Researcher: The target is the T4 bacteriophage base plate protein: MRTEATALREVPLAPPPSTTHRTYEFELPIGVYDDEGRLHRHGMLRKMTGRDEAILADPQNQRNGGKLVTELLASCIVGLGELKSTGPSVVAEMYSADRNYLLLRLRGATFGNELQASYKCPSCGHSHEVTEELDALPVRRMPEEESAGEIRIRLEDGYIDNQGVAHHAMVMRLPTGADESAVAPQMRKNASLGKNALLARCLKSLGDVPQHRLNAIGPKLLAELTMTDRRLIDRALNSAAPGVDLIRALECPACGHEFKASLDLSHFLALD

The starting nanobody, numbered sequentially along its chain, is: EVQLVESGGGLVQAGGSLRLSCVASGITLSRFSVAWYRQPPGNERDWVATIERGKPDYADSVKGRFTVSRDNAKNTLYLQMNSLEPEDTATYYCWDDLHRIWGQGTLVTVSS

Computed backbone of the complex, before any changes:
């Protein structure tokens, strides 16, 4: 009885010709944990091809940007550490910061690292163009030994519950692709309500408020916070979060006004 | 249809053991964060154990006695409960943080 299953009767389907195109190394700002708790940050991606155009053109993907990014990245990632799969379920659970980093790298690999971006001065209304160098944008990286993905915020005014008790100690996790996909329909209807829904999904704790109550009323709770506290949350997420720094410091060429603007991620997928 | 279904609850003597299961259908159980909670009679729902990014964590009251684990092939979260005490009596709930859904619960009663 022969137990050697020599591959003659086990001819698998030929893999896609993944080696017909150059691959590009990347290192994620945060990384993906496997089932054993090991962190994977290093991987390879390929350029977008015409097959990826179908992903970009799919009406369901166009209606949901989080889903679009998941499908596109899952298609273009060749490998990530020792993970067995980088399919849509893995990519959906990646942190938004890692996904945005990969979009930048995918744009750079496919279309080059120069991007013409237009910025409108908030003071005088003048628009001007800047050539952004995508591979020169700063990247904040998570230390490997840290408890990644949590931001602790001390609210100034706090949330006052139904018993009049103030809760100030907030813990937020960083958003993921699944969060982006889940809130995308609401975000399209009303950006403010979509933002509250996104933050509510990320809210891990607030003082002594029971977890099931946070889950039930999170968006309304966030809508009731003072703008002082909302700015504290935004600042903590922007300043402490790993990822590509998309905030550009600019000076208006017409009036000299100094301002900050965000580089729009939709430019990373533009085909023009 | 998306749901989490717990099973394995029942009546057990103090000092005994029980294994709870939570099977997800309609979704893949999140690799990000999945947890067990319990609601003792007349009390609020308390955190018991979590697997977050592959790492288990436990409430102090159950450390060393309970073990959370998962089987991704079966899309199932488990809670092995050993050295049960009457204070462990509660309805046990499964929670998937990424999908933000609760199971229906399974009752565990520990008699002295």

Modeller: Every structure and binding outcome here is a computed prediction, and none comes from an assay.

Researcher: What does G54R do in the nanobody's CDR2?

Modeller: It is predicted to impair binding severely. Gly54 only grazes the target's Asp35 and Gly37, and with arginine there the complex has no reliable pose. A positive charge might seem suited to a nearby aspartate, but the loop may have no room for a side chain. The starting design remains the running best.

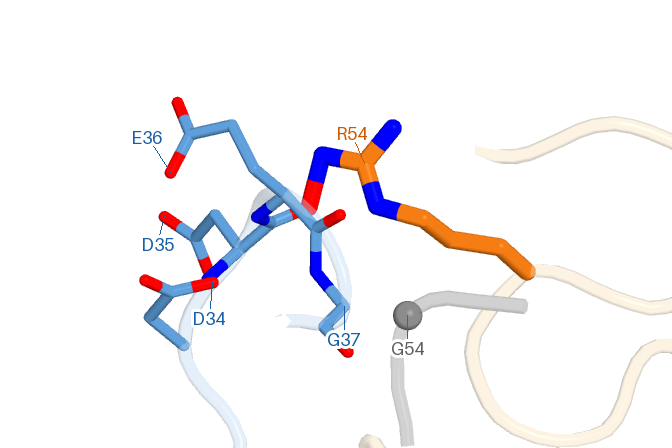
G54R beside target Asp34, Asp35, Glu36 and Gly37, with the old side chain gray, the new one orange and target residues blue. Each close-up shows one of several predicted models, with close polar atoms joined by dashes; the text follows the consensus of the predictions, so the two can differ.

Researcher: And E52R, in the same loop?

Modeller: That variant scores far below the running best. The binder's Glu52 forms a salt bridge with Lys204 on a target strand, while also lying near the target's like-charged Glu150. Arginine reverses both charge relationships, and no dependable pose emerges. The bridge probably matters more than any repulsion from Glu150.

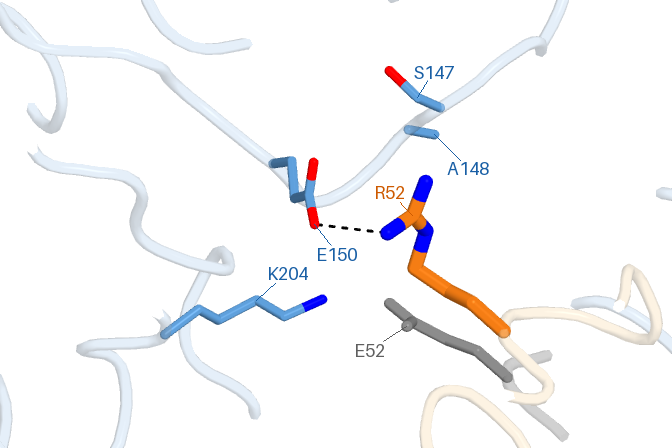
E52R with target Ser147, Ala148, Glu150 and Lys204.

Researcher: How does K55S fare?

Modeller: Predicted binding is weaker. Lys55, also in CDR2, has no consistent contact with the target, yet serine leaves the binder's placement uncertain. The contacts don't explain this, and lysine stays.

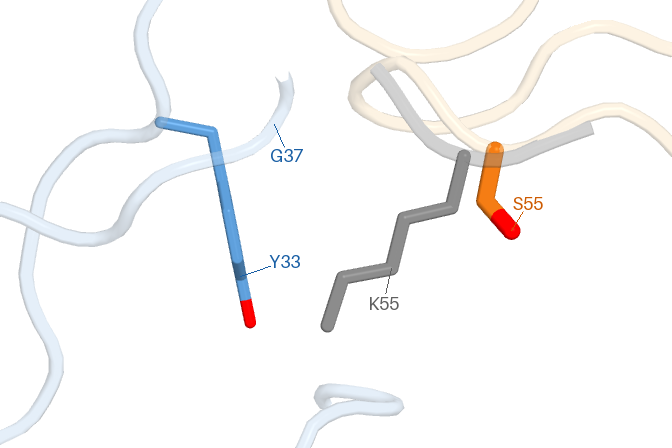
K55S near target Tyr33 and Gly37.

Researcher: What about G54K?

Modeller: It is a poorer predicted binder than the running best, though the drop is smaller than with arginine. Glycine's light touch on the target's Asp35 and Gly37 again gives way to an unresolved pose. Lysine too adds bulk and restricts the backbone, and either could be the problem.

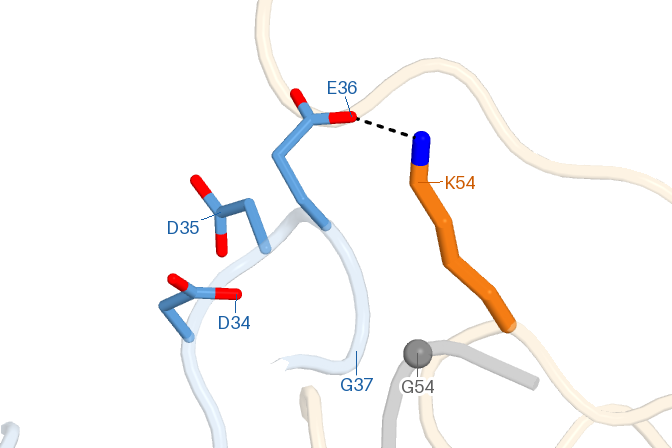
G54K beside target Asp34, Asp35, Glu36 and Gly37.

Researcher: What happens with R53P?

Modeller: The variant is far inferior by the score. Arg53 in CDR2 rests against the target's Tyr33 and Ala148 and hydrogen-bonds to the Ala148 backbone. Proline cannot donate that bond and may distort the loop, and the variant has no trustworthy pose.

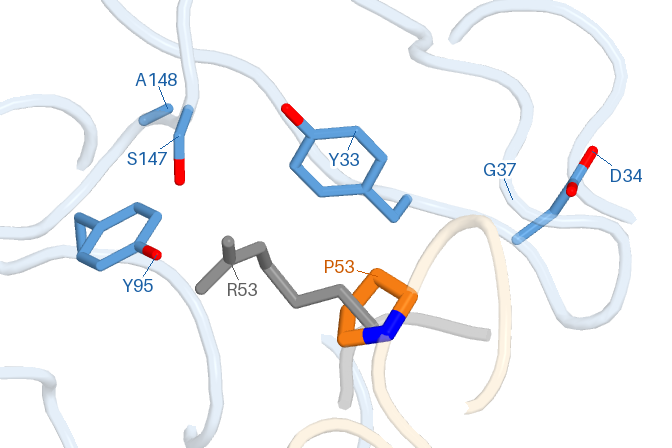
R53P laid onto the earlier design's pose, with target Tyr33, Asp34, Gly37, Tyr95, Ser147 and Ala148.

Researcher: What does L98K do in CDR3?

Modeller: It scores about level with the running best and is not carried forward. Leu98 lies against the target's Glu93, Thr176 and Ala178, with a backbone hydrogen bond to Arg201. The lysine variant docks differently, and Lys98 has no lasting target contact. The tie therefore doesn't show that lysine fits where leucine sits.

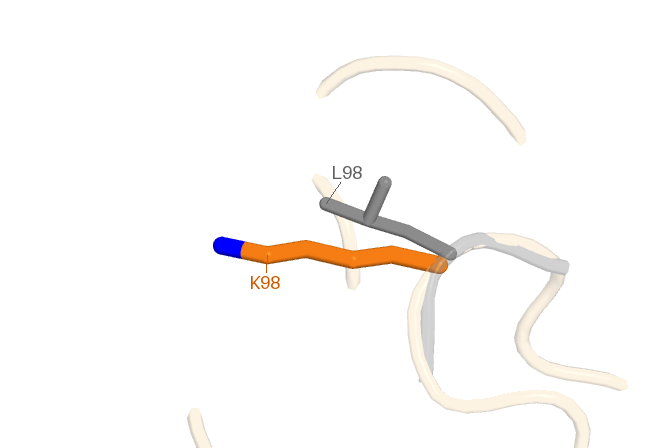
L98K with the old binder laid onto the new pose, where no target residue is close enough to draw.

Researcher: And L98F?

Modeller: This edit is predicted to impair binding. Phenylalanine keeps the position hydrophobic, but no convincing pose results. Its rigid ring may be too large for the space leucine occupies among the target's Glu93, Thr176 and Ala178.

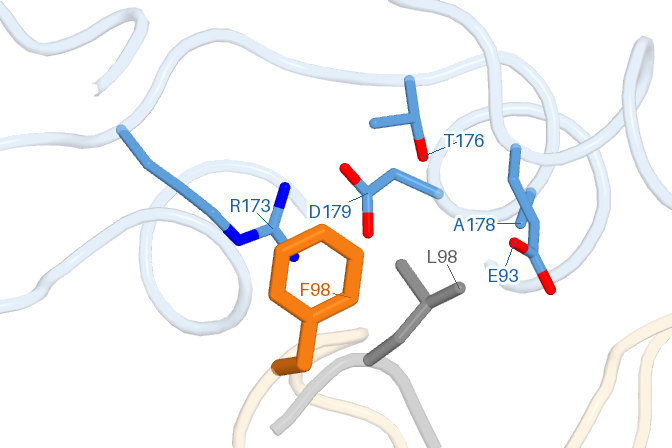
L98F with target Glu93, Arg173, Thr176, Ala178 and Asp179.

Researcher: How does R53M compare?

Modeller: Predicted binding is much weaker. Methionine is long and flexible like arginine, but its side chain cannot donate the hydrogen bond to the target's Ala148 backbone. With the pose uncertain, there is no telling whether it keeps the contact with Tyr33. Length alone appears insufficient here.

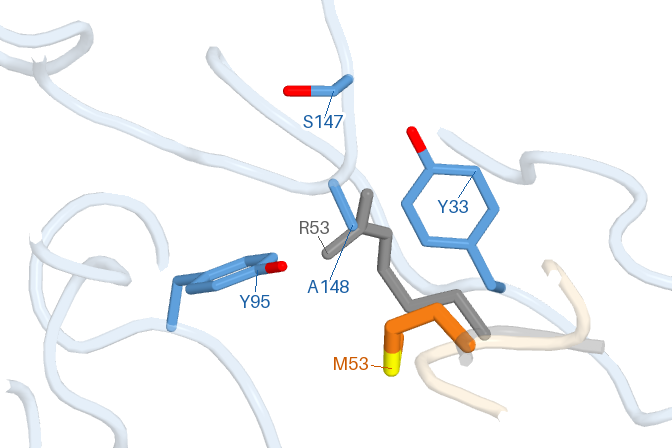
R53M with target Tyr33, Tyr95, Ser147 and Ala148.

Researcher: What about F32E, in CDR1?

Modeller: It scores far below the running best, still the starting design. Phe32 nestles against the target's Tyr95, Arg173 and Thr176 and makes a backbone hydrogen bond to Glu93. Glutamate could in principle pair with Arg173, but no reliable pose appears. Removing the ring while placing a negative charge near Glu93 may be the cost.

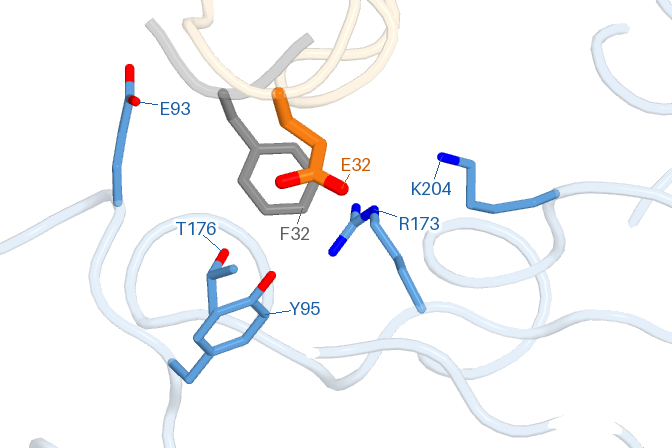
F32E with target Glu93, Tyr95, Arg173, Thr176 and Lys204.

Researcher: What does L98T do?

Modeller: It is predicted to improve binding and becomes the running best. Threonine gives up leucine's contacts with the target's Thr176 and Ala178, but keeps the backbone hydrogen bond to Arg201 and still lies against Glu93. It now also hydrogen-bonds to that helix glutamate, which plausibly suits a small hydroxyl-bearing neighbour better than a hydrocarbon.

Elsewhere, the binder's Ser30 gains a hydrogen bond to Glu93, and its framework Arg45 gains a backbone hydrogen bond to the target's His212. The binder's Arg100 also comes near the like-charged Arg201.

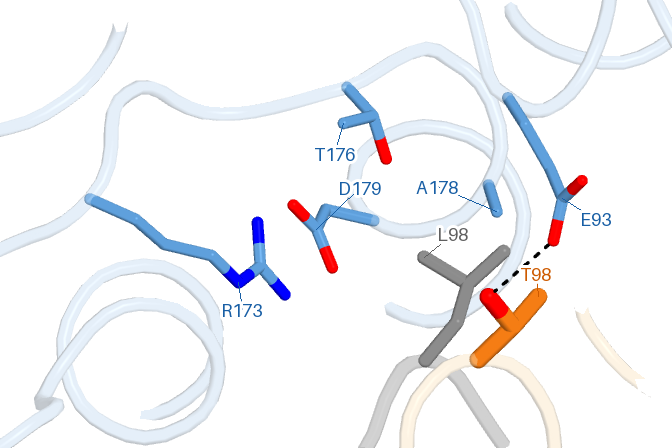
L98T with target Glu93, Arg173, Thr176, Ala178 and Asp179.

Researcher: And F32R on that background?

Modeller: The variant is superior by the score, so the running best is now F32R/L98T. Phe32 touches the target's Glu93, Tyr95, Arg173 and Thr176, whereas Arg32 lies only against Arg173, a like charge. The binder's Asp97 also loses its salt bridge to Arg173. In return, binder Arg31 meets target Val90, and binder Arg100 hydrogen-bonds to the backbone of target Asn215.

Arginines can stack despite their charge, and the nearby Glu93 may favor a positive residue over a negative one. Still, the contacts don't clearly account for the gain.

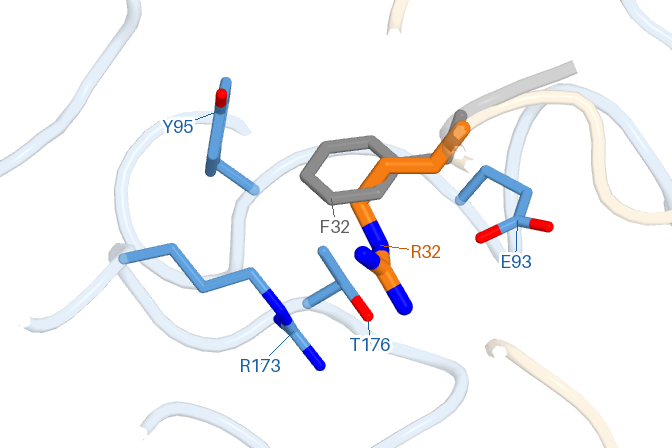
F32R with target Glu93, Tyr95, Arg173 and Thr176.

Researcher: What happens with T98V?

Modeller: It is a much poorer predicted binder, and threonine stays. Valine has nearly the same shape, with a methyl in place of the hydroxyl, so it cannot make the side-chain hydrogen bond to the target's Glu93. The pose becomes unreliable. This close comparison suggests that threonine's advantage lies in its hydroxyl rather than its small size alone.

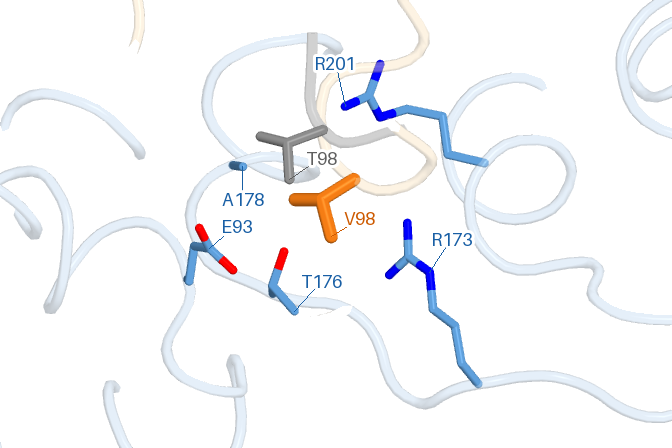
T98V with target Glu93, Arg173, Thr176, Ala178 and Arg201.

Researcher: How does R53H fare?

Modeller: Predicted binding is stronger, and the edit joins the running best. In this background, Arg53 touches the target's Tyr33 and hydrogen-bonds to the Ala148 backbone, but also sits near the positive Lys204. Histidine, mostly neutral, keeps only the Tyr33 contact, so the Ala148 bond seems dispensable here.

Relief of repulsion may contribute, but it cannot be the whole story, since methionine and proline are neutral too. Side-chain shape may matter, as may their different background, the starting design.

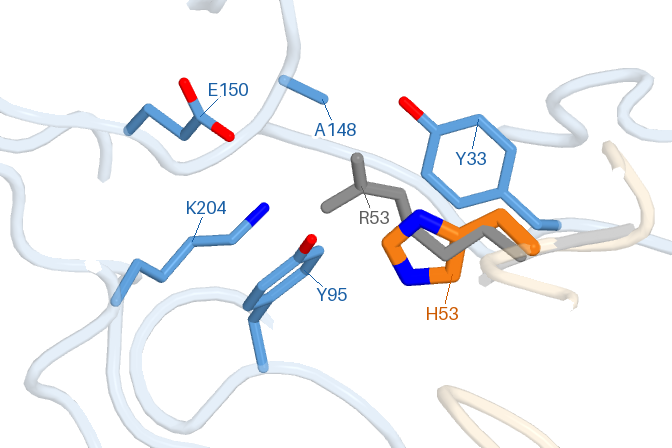
R53H with target Tyr33, Tyr95, Ala148, Glu150 and Lys204.

Researcher: What about S30W in CDR1?

Modeller: It is predicted to impair binding sharply. Ser30 hydrogen-bonds to the target's Glu93, while tryptophan merely leans on it. The binder's Thr98 loses both its hydrogen bond and its packing with Glu93, and framework Glu44 loses a hydrogen bond to the target's His212.

There are gains: binder Arg32 touches Glu93, binder Tyr37 touches target Gln211, and Asp97 recovers its salt bridge to Arg173. These apparently don't make up for a bulky ring disturbing the bonds around Glu93, and serine is kept.

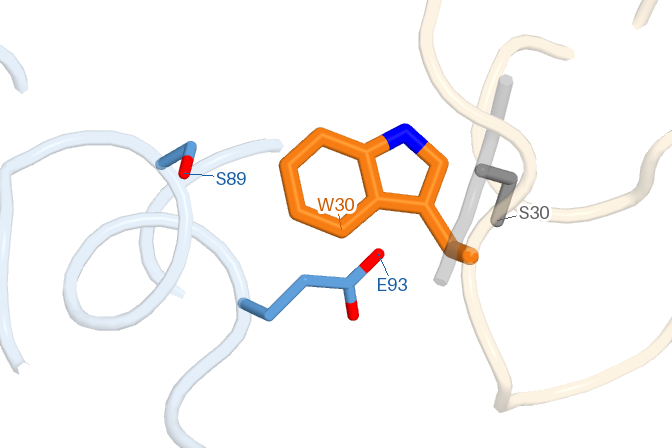
S30W with target Ser89 and Glu93.

Researcher: And G54E?

Modeller: The variant is far inferior by the score. The binder adopts another pose, in which Glu54 has no persistent target contact in place of glycine's brush with Asp35 and Gly37. Since both charge signs do poorly, limited space or a need for glycine's flexibility is a likelier explanation than charge alone.

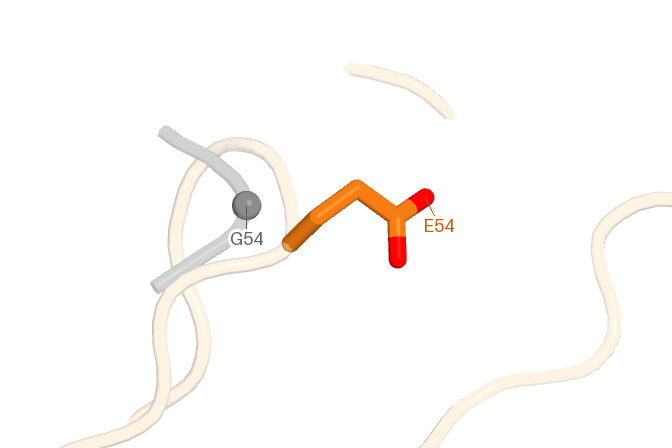
G54E with the old binder laid onto the new pose, where no target residue is close enough to draw.

Researcher: What does H53L do?

Modeller: Predicted binding is essentially unchanged, and the running best keeps histidine. Leucine lies against the target's Tyr33 just as histidine does, and the binder's Arg100 adds a contact with target Asn215. An aromatic ring thus seems unnecessary, as a compact aliphatic side chain serves about equally well in this background.

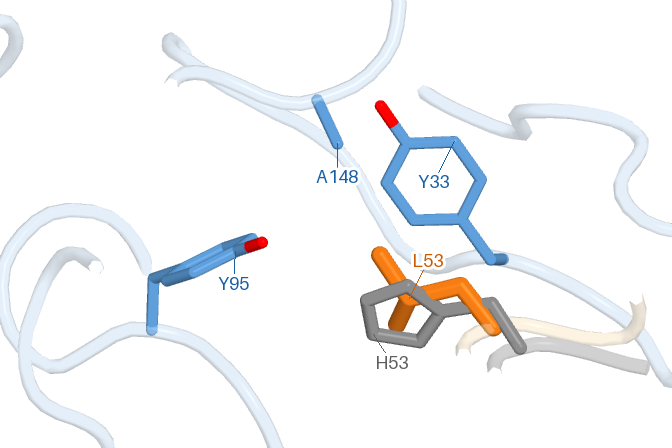
H53L with target Tyr33, Tyr95 and Ala148.

Researcher: How does W95F compare, in the binder's CDR3?

Modeller: It scores below the running best and is dropped. Trp95 presses against Asn215 on a target helix, which the smaller phenylalanine hardly reaches. The binder's Arg100 also loses its hydrogen bond to the Asn215 backbone. The binder gains a backbone hydrogen bond from Arg32 to Glu93 and a contact between Tyr37 and Gln211, but the larger ring's reach appears to count for more.

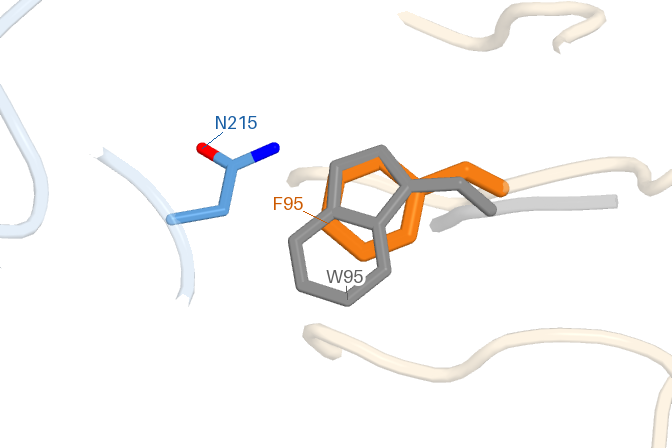
W95F with target Asn215.

Researcher: Which design is best overall?

Modeller: F32R/R53H/L98T, which scores far above the start and has a confidently predicted interface. Its sequence is: EVQLVESGGGLVQAGGSLRLSCVASGITLSRRSVAWYRQPPGNERDWVATIEHGKPDYADSVKGRFTVSRDNAKNTLYLQMNSLEPEDTATYYCWDDTHRIWGQGTLVTVSS

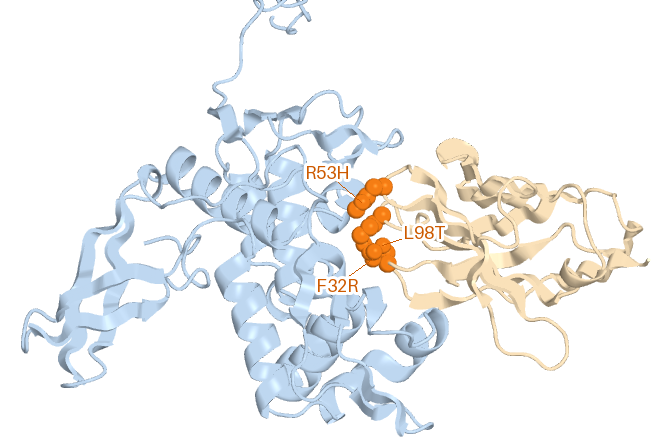
The whole final complex, with the target pale blue, the binder pale orange and the side chains that differ from the start as orange spheres.

Researcher: What does this target want from a binder?

Modeller: The predictions favor small hydrogen-bond donors around the target's Glu93, supplied by the binder's Ser30 and Thr98, with a further bond from the backbone of Arg31. At binder position 32 they favor arginine against the target's Arg173, though the reason is unclear. In CDR2, they favor Glu52 paired with target Lys204, histidine or leucine at 53 against target Tyr33, glycine at 54 and lysine at 55. In CDR3, the large ring of Trp95 is preferred against target Asn215.

Other modelled contacts come from positions that no variant edits, so their importance is less certain. The binder's Arg31 and Asn72 hold target Asp35, framework Glu44 and Arg45 bond to His212, and Arg100 lies against Arg201 and bonds to the Asn215 backbone.

The predictions disfavor bulky rings at binder positions 30 and 98, valine at 98, glutamate at 32, charge reversal at 52, charged side chains at 54 and a smaller ring at 95. At least in the starting background, they also disfavor proline and methionine at 53.